Nanobody variants against a Hymenobacter STAS/SEC14 domain-containing protein

Target, a STAS/SEC14 domain-containing protein from Hymenobacter: MLINYLLDGDGSCCTLTFEEADGWLRATWRGHVDAPEAMRGAENYLAQAGAFHCPYLLNDNVALQGSWFDSVEWLERVWLPQALQRGLHYVAHVVQADTHTDILTLTFPEPLVGVLELQIFHQVAEAEEWLRSCQQRAALE

Starting nanobody, numbered sequentially along its chain: QLQLVESGGGLVQAGGSMRLSCAASRNLGWFLVGWHRQAPGKQRELVAKIYGTSTDYADSVKGRFTISRDNTKNTVYLQMNSLKVEDTAVYYCAALALMSPEAYWGQGTQVTVSS

Predicted structure:
């Protein structure tokens, strides 16, 4: 189910969907996303996510041509605490295969252990399989 | 745009010590920072990583290497003690923000350990 679609003047966009069959929210980024557009997309998640009480986010950056760098401090200090309050617990980032981020895939710092799990993948199918495993683990509790 | 520049490499005798520096163009406080190395003909491997006060190390360097940071200088260090010939490699600094899945890499600094 499409929740929202943000488009800027050069055709770049962020879409937020609830994947009803899979039970997770999906953010999809395309084109050259600048810092204000990245913040608007992240704020749109905060506005919508509470209604779903969905702990799972698939963040698809395969078609992203810009950079998140200018938004990093805001994402960590401002966005993340609010996303956690709205029930976020699992994040799968999907990135282009030419990034060397899988070597940095990570044990979280101790304050986040048990609060947030985050993994980085080069393919959507791998992210989906990991999110399903998280759902199965949560169902056993 | 984040720029990373490694320095401090060079020639050292086995059993010796060396400290590498990774200078960043901007603050690294919200980044996971790692040191990687690549020996000739081998794949690049993670050596050490730091986020906040949390650190982790490859088994091959535990007890010999220490990663640390100084956020006032936008710099991450790798202190390497009890160096072995097999530690010879190009060492790379890399940075990743947890909520932004983009990695930034330096160009590397050579470490050569002679017997």
């Amino acid at each position: 189910m499409l929740i929202n679609y943000l488009l800027d003047g050069d055709g770049s966009c962020c879409t937020l969907t609830f994947e009803e069959a899979d039970g997770w929210l999906r953010a999809t980024w395309r084109g050259h996303v600048d810092a204000p557009e990245a913040m608007r997309g992240a704020e749109n998640y905060l506005a919508q996510a509470g209604a779903f009480h969905c702990p799972y986010l698939l963040n698809d950056n395969v078609a992203l041509q810009g950079s998140w760098f200018d938004s990093v401090e805001w994402l960590e200090r401002v966005w993340l605490p609010q996303a956690l309050q709205r029930g976020l617990h699992y994040v799968a980032h999907v990135v282009q295969a030419d990034t060397h981020t899988d070597i940095l895939t990570l044990t979280f710092p101790e304050p986040l252990v048990g609060v947030l799990e985050l993994q980085i993948f080069h393919q959507v199918a791998e992210a989906e399989e990991w999110l399903r495993s998280c759902q199965q683990r949560a169902a056993l509790e | 745009q984040l720029q990373l520049v490694e320095s401090g490499g060079g020639l050292v005798q086995a059993g010796g010590s060396m400290r590498l520096s990774c200078a960043a163009s901007r603050n690294l406080g919200w980044f996971l920072v790692g040191w990687h190395r690549q020996a000739p003909g081998k794949q690049r491997e993670l050596v050490a990583k730091i986020y906040g006060t949390s650190t982790d190390y490859a088994d091959s360097v535990k007890g010999r290497f220490t990663i640390s940071r100084d956020n006032t200088k936008n710099t991450v260090y790798l202190q390497m003690n009890s160096l072995k010939v097999e530690d010879t490699a190009v060492y790379y600094c890399a940075a990743l923000a947890l909520m932004s899945p983009e990695a930034y890499w330096g160009q590397g600094t050579q470490v050569t350990v002679s017997s």

All structures and binding changes here are computed predictions, not laboratory measurements.

1. Q: How does P101→N, in the binder's CDR3, compare with the starting design, our first parent? A: It ranks far worse. The proline rests against target H93 and V95, whereas the asparagine candidate cannot be placed reliably on the target. Proline offers a nonpolar ring and restricts the backbone, and a flexible, polar residue probably replaces neither feature.

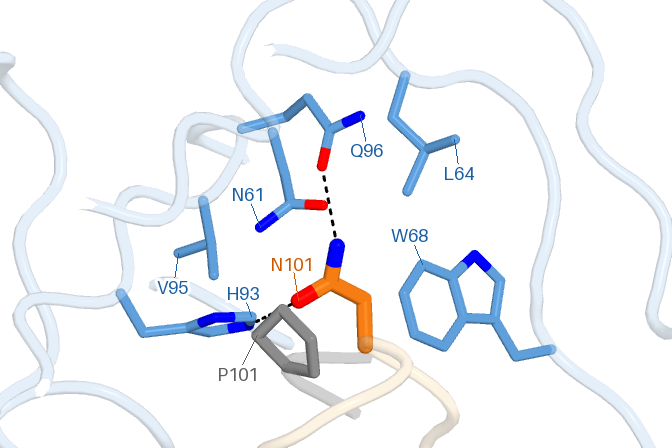
P101→N near target H93 and V95, with the old side chain gray, the new one orange and target residues blue. These views use one predicted model apiece and draw its polar contacts as dashes; some don't hold up in repeat predictions, and the text doesn't count them.

2. Q: What does Y51→R do in CDR2? A: The calculation disfavors it. Binder Y51 hydrogen-bonds to target E76, and with arginine no dependable binding arrangement emerges. A positive charge might seem a natural partner for glutamate, but the shape of tyrosine and the placement of its hydroxyl may matter more here.

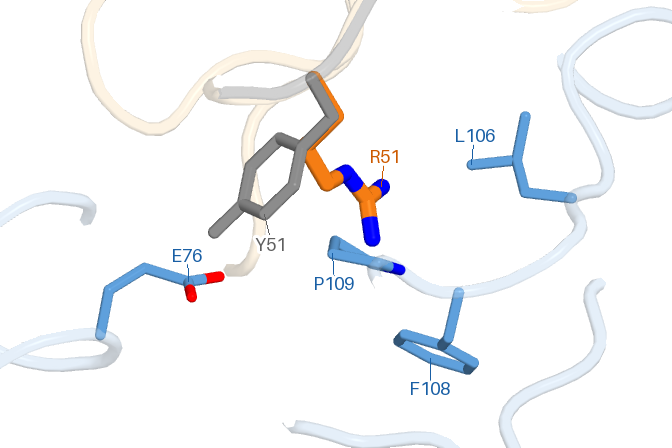
Y51→R, laid onto the parent's pose, with target E76, L106, F108 and P109.

3. Q: How does G29→S fare in CDR1? A: It ranks better and becomes the parent. Neither residue makes a lasting contact with the target. Elsewhere, binder L96 gains contact with target L106, and binder S100 gains a hydrogen bond to target W68. Serine is less flexible than glycine, so it may help indirectly by steadying the loop.

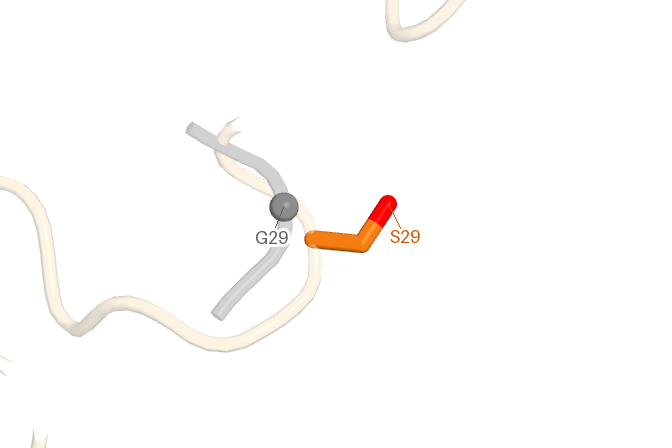
G29→S, with no target residue near enough to be drawn.

4. Q: With G29→S carried forward, what comes of P101→T in CDR3? A: This candidate ranks worse. Threonine touches target H93 and V95 as proline does. However, binder L96 loses contact with target L106 and I120, and binder K49 loses its hydrogen bond to target T107. This suggests that proline also helps position other parts of the interface.

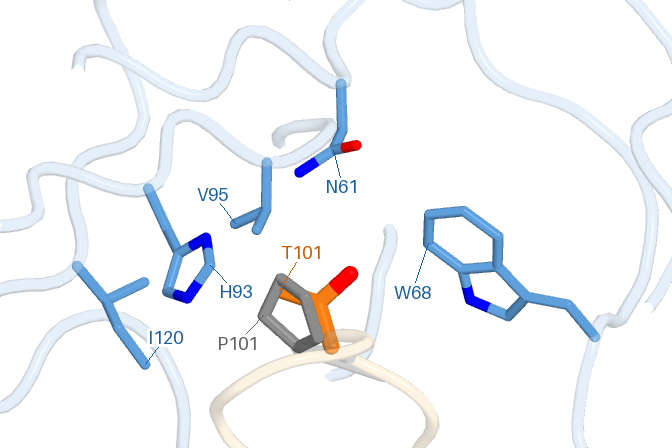
P101→T beside target H93, V95 and I120.

5. Q: Where does L98→V, also in CDR3, rank? A: Far worse than the parent. The leucine lies against target F108 while its backbone hydrogen-bonds to target E76 and H93. With valine, the binder's placement is uncertain. Although also hydrophobic, valine is shorter and branches closer to the backbone, which could spoil both reach and backbone geometry.

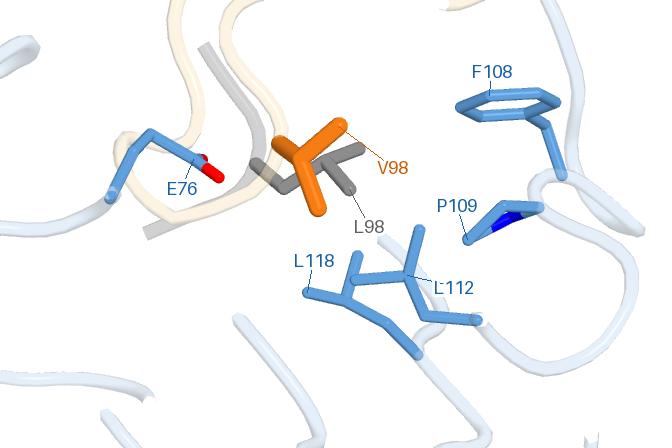
L98→V among target E76, F108, L112 and L118.

6. Q: What happens one position along, with M99→H? A: The change is strongly disfavored. Methionine nestles against target E76, W79 and L80, with a hydrogen bond from its backbone to E76. The histidine candidate yields no trustworthy complex. A rigid, polar ring is probably a poor substitute for a pliable, nonpolar chain along this helix.

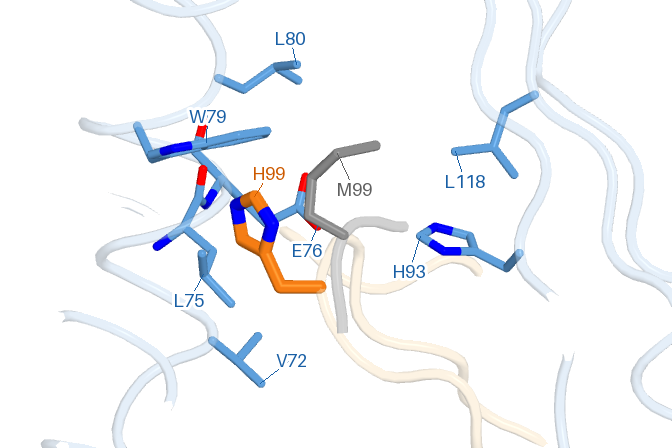
M99→H, overlaid on the parent's pose, with target E76, W79 and L80.

7. Q: What is the effect of G52→R in CDR2? A: The calculation favors it, making this the new parent. Glycine has no steady target partner, whereas arginine forms a salt bridge with target E76 and hydrogen-bonds to its backbone. Binder Y51 and M99 gain packing against target E76 and L118, respectively, and binder E102 gains a hydrogen bond to target S67. These gains appear to outweigh the lost hydrogen bonds from binder K49 to target T107 and from the binder's L98 backbone to target E76, and the lost contact of binder L96 with target L106.

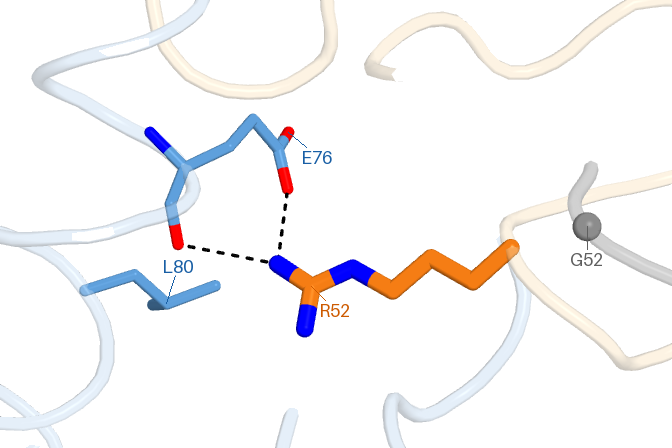
G52→R alongside target E76 and L80.

8. Q: On a parent carrying G29→S and G52→R, how does M99→F do in CDR3? A: It ranks worse. Methionine here touches target L75, L80 and L118, while phenylalanine meets L75 and W79, and the binder shifts. Binder R44 picks up target H100, and the binder's S100 backbone bonds to target H93. In exchange, binder W30 leaves target R77, binder P101 leaves target H93, and binder R52 loses its bond to the backbone of target E76. The stiff ring may fit only by displacing the binder.

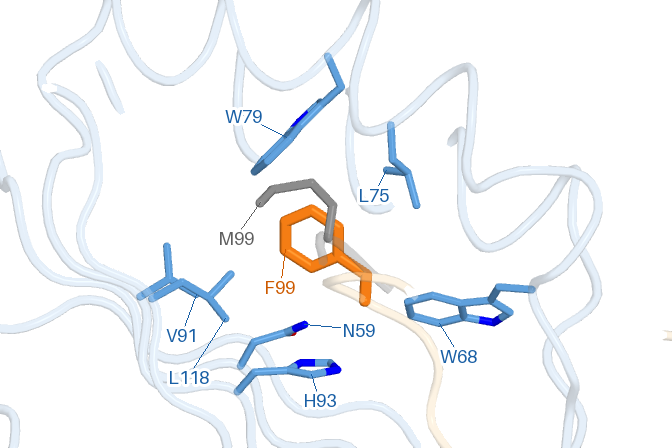
M99→F near target L75, W79, H93 and L118.

9. Q: What follows from F31→E in CDR1? A: The candidate ranks far worse. Phenylalanine sits against target F69 and V72, and with glutamate the prediction settles on no clear binding position. A charged group would probably give up favorable contact with water for little return on this nonpolar patch.

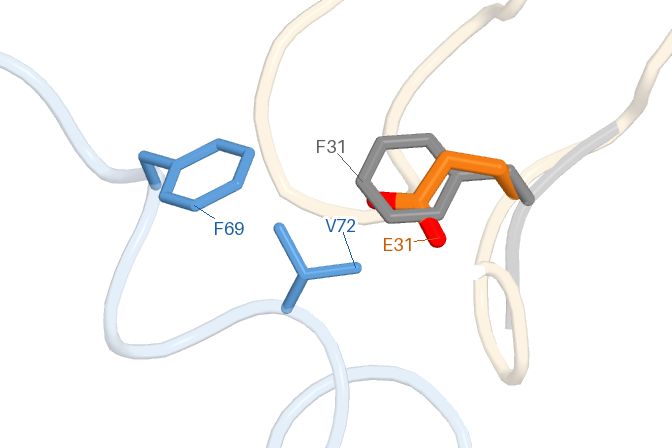
F31→E, placed on the parent's pose, with target F69 and V72.

10. Q: How does the neighboring change W30→N compare with the parent? A: It is heavily disfavored. Tryptophan lies across target E73, E76 and R77, while the asparagine candidate has no reliable placement. Even charged side chains have nonpolar stems that a broad ring can cover, and asparagine is likely too small for that role.

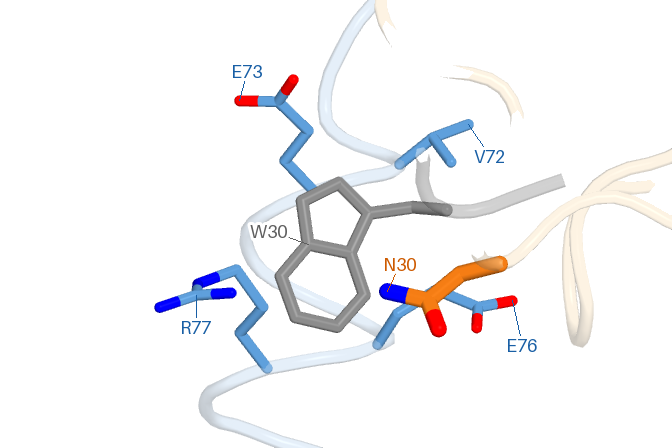
W30→N next to target E73, E76 and R77.

11. Q: What does the calculation make of P101→F in CDR3? A: It ranks this candidate worse. Phenylalanine keeps proline's contacts with target H93 and V95 but trades target I120 for N61. Binder M99 gains target W79, while binder F31 and Y51 lose their packing against target F69 and E76, respectively. Since asparagine, threonine and phenylalanine all fall short, proline's compact, constrained shape seems to count for more than hydrophobicity alone.

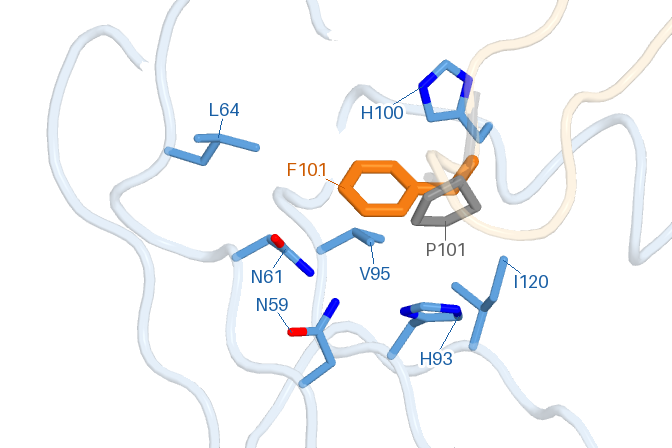
P101→F among target N61, H93, V95 and I120.

12. Q: How does Y104→V fare at the end of CDR3? A: It ranks far worse. Both residues touch target F69, so the local contact does not explain the drop. Farther away, binder R52 loses its bond to the backbone of target E76, and binder L96 and M99 part from target I120 and L118, respectively. The larger tyrosine may help keep the whole binder seated.

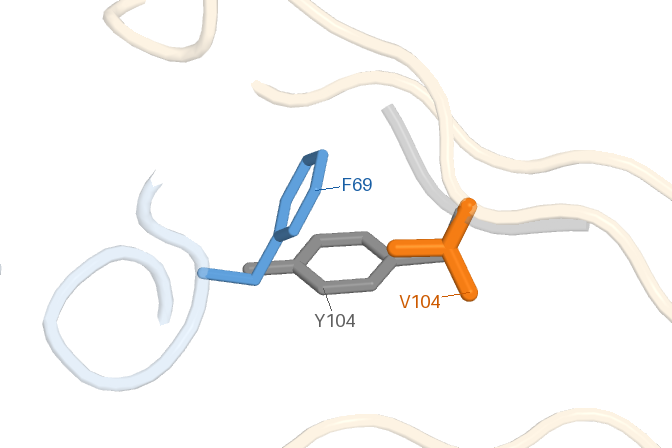
Y104→V beside target F69, with the parent laid onto the candidate's pose.

13. Q: What is the result of Y51→L in CDR2? A: The calculation strongly disfavors it. In this parent, tyrosine hydrogen-bonds to target E76 and presses against both E76 and L112. Leucine leaves the binding arrangement unresolved. Taken with the arginine result, this suggests that the position benefits from an aromatic ring and a hydroxyl together.

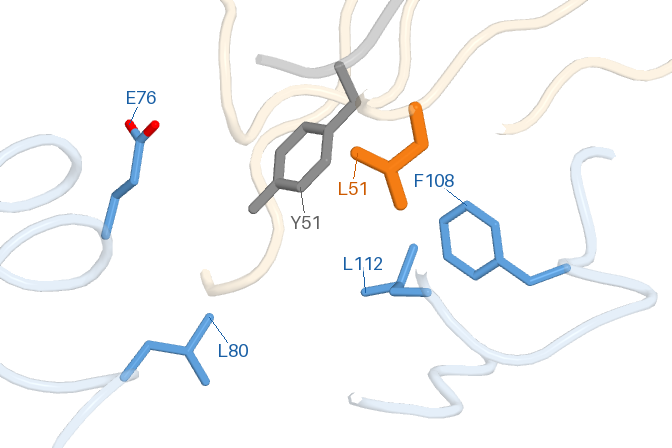
Y51→L with target E76, L80, F108 and L112.

14. Q: Where does F31→P in CDR1 stand? A: It ranks far worse than the parent. Phenylalanine covers target F69 and V72, and no credible complex is predicted with proline. Like glutamate, proline removes the aromatic surface, and it may also bend the loop unfavorably.

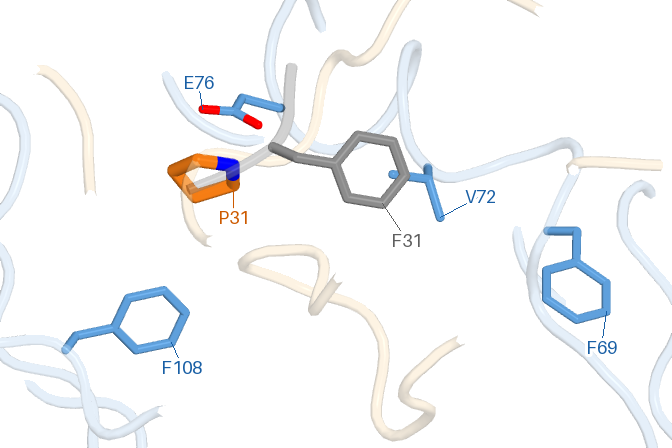
F31→P near target F69 and V72.

15. Q: What does S100→T do in CDR3? A: It ranks better and is kept. Threonine preserves serine's contact with target W68 and adds a hydrogen bond from its own backbone to target N61. Because the new bond comes from the backbone, the extra methyl group may act by favoring a suitable loop shape.

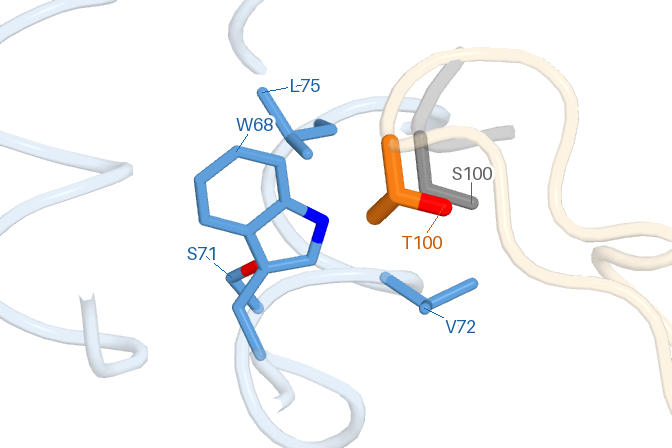
S100→T beside target W68, S71, V72 and L75.

The best design overall combines G29→S, G52→R and S100→T. It ranks far better than the start, although its predicted interface is only moderately confident.

Its sequence: QLQLVESGGGLVQAGGSMRLSCAASRNLSWFLVGWHRQAPGKQRELVAKIYRTSTDYADSVKGRFTISRDNTKNTVYLQMNSLKVEDTAVYYCAALALMTPEAYWGQGTQVTVSS

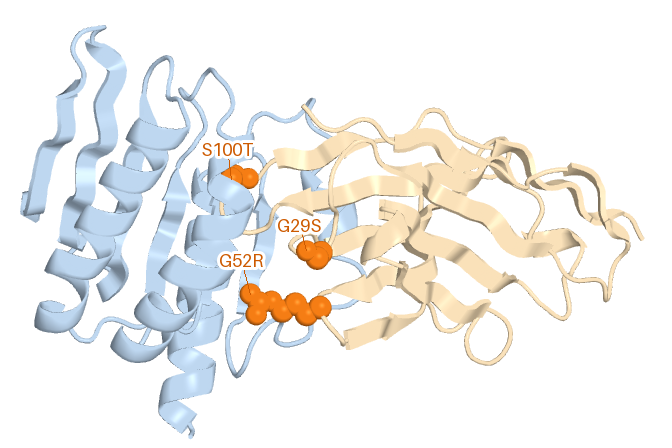
The whole final complex, with the target pale blue, the binder pale orange and side chains that differ from the start as orange spheres.

The predictions favor a binder whose CDR3 fits closely against a largely nonpolar target surface. That means leucine at binder position 98 to reach target L112 and L118, flexible methionine at 99 for target L75, W79 and L80, and proline at 101 for target H93, V95 and I120. Threonine is preferred over serine at binder position 100, beside target W68.

Around that loop, they favor aromatic side chains: binder W30 across target E73, E76 and R77, binder F31 and Y104 against target F69, and binder Y51 hydrogen-bonded to target E76. Arginine at binder position 52 gives that glutamate a charged partner, while serine at 29 appears to help without steady contact.

The changes to avoid, by these predictions, are stripping out those aromatic rings, putting histidine or phenylalanine at binder position 99, shortening leucine 98 to valine, and replacing proline 101. Suitable chemistry also needs the proper position: near target E76, arginine is favored at binder position 52 and disfavored at 51.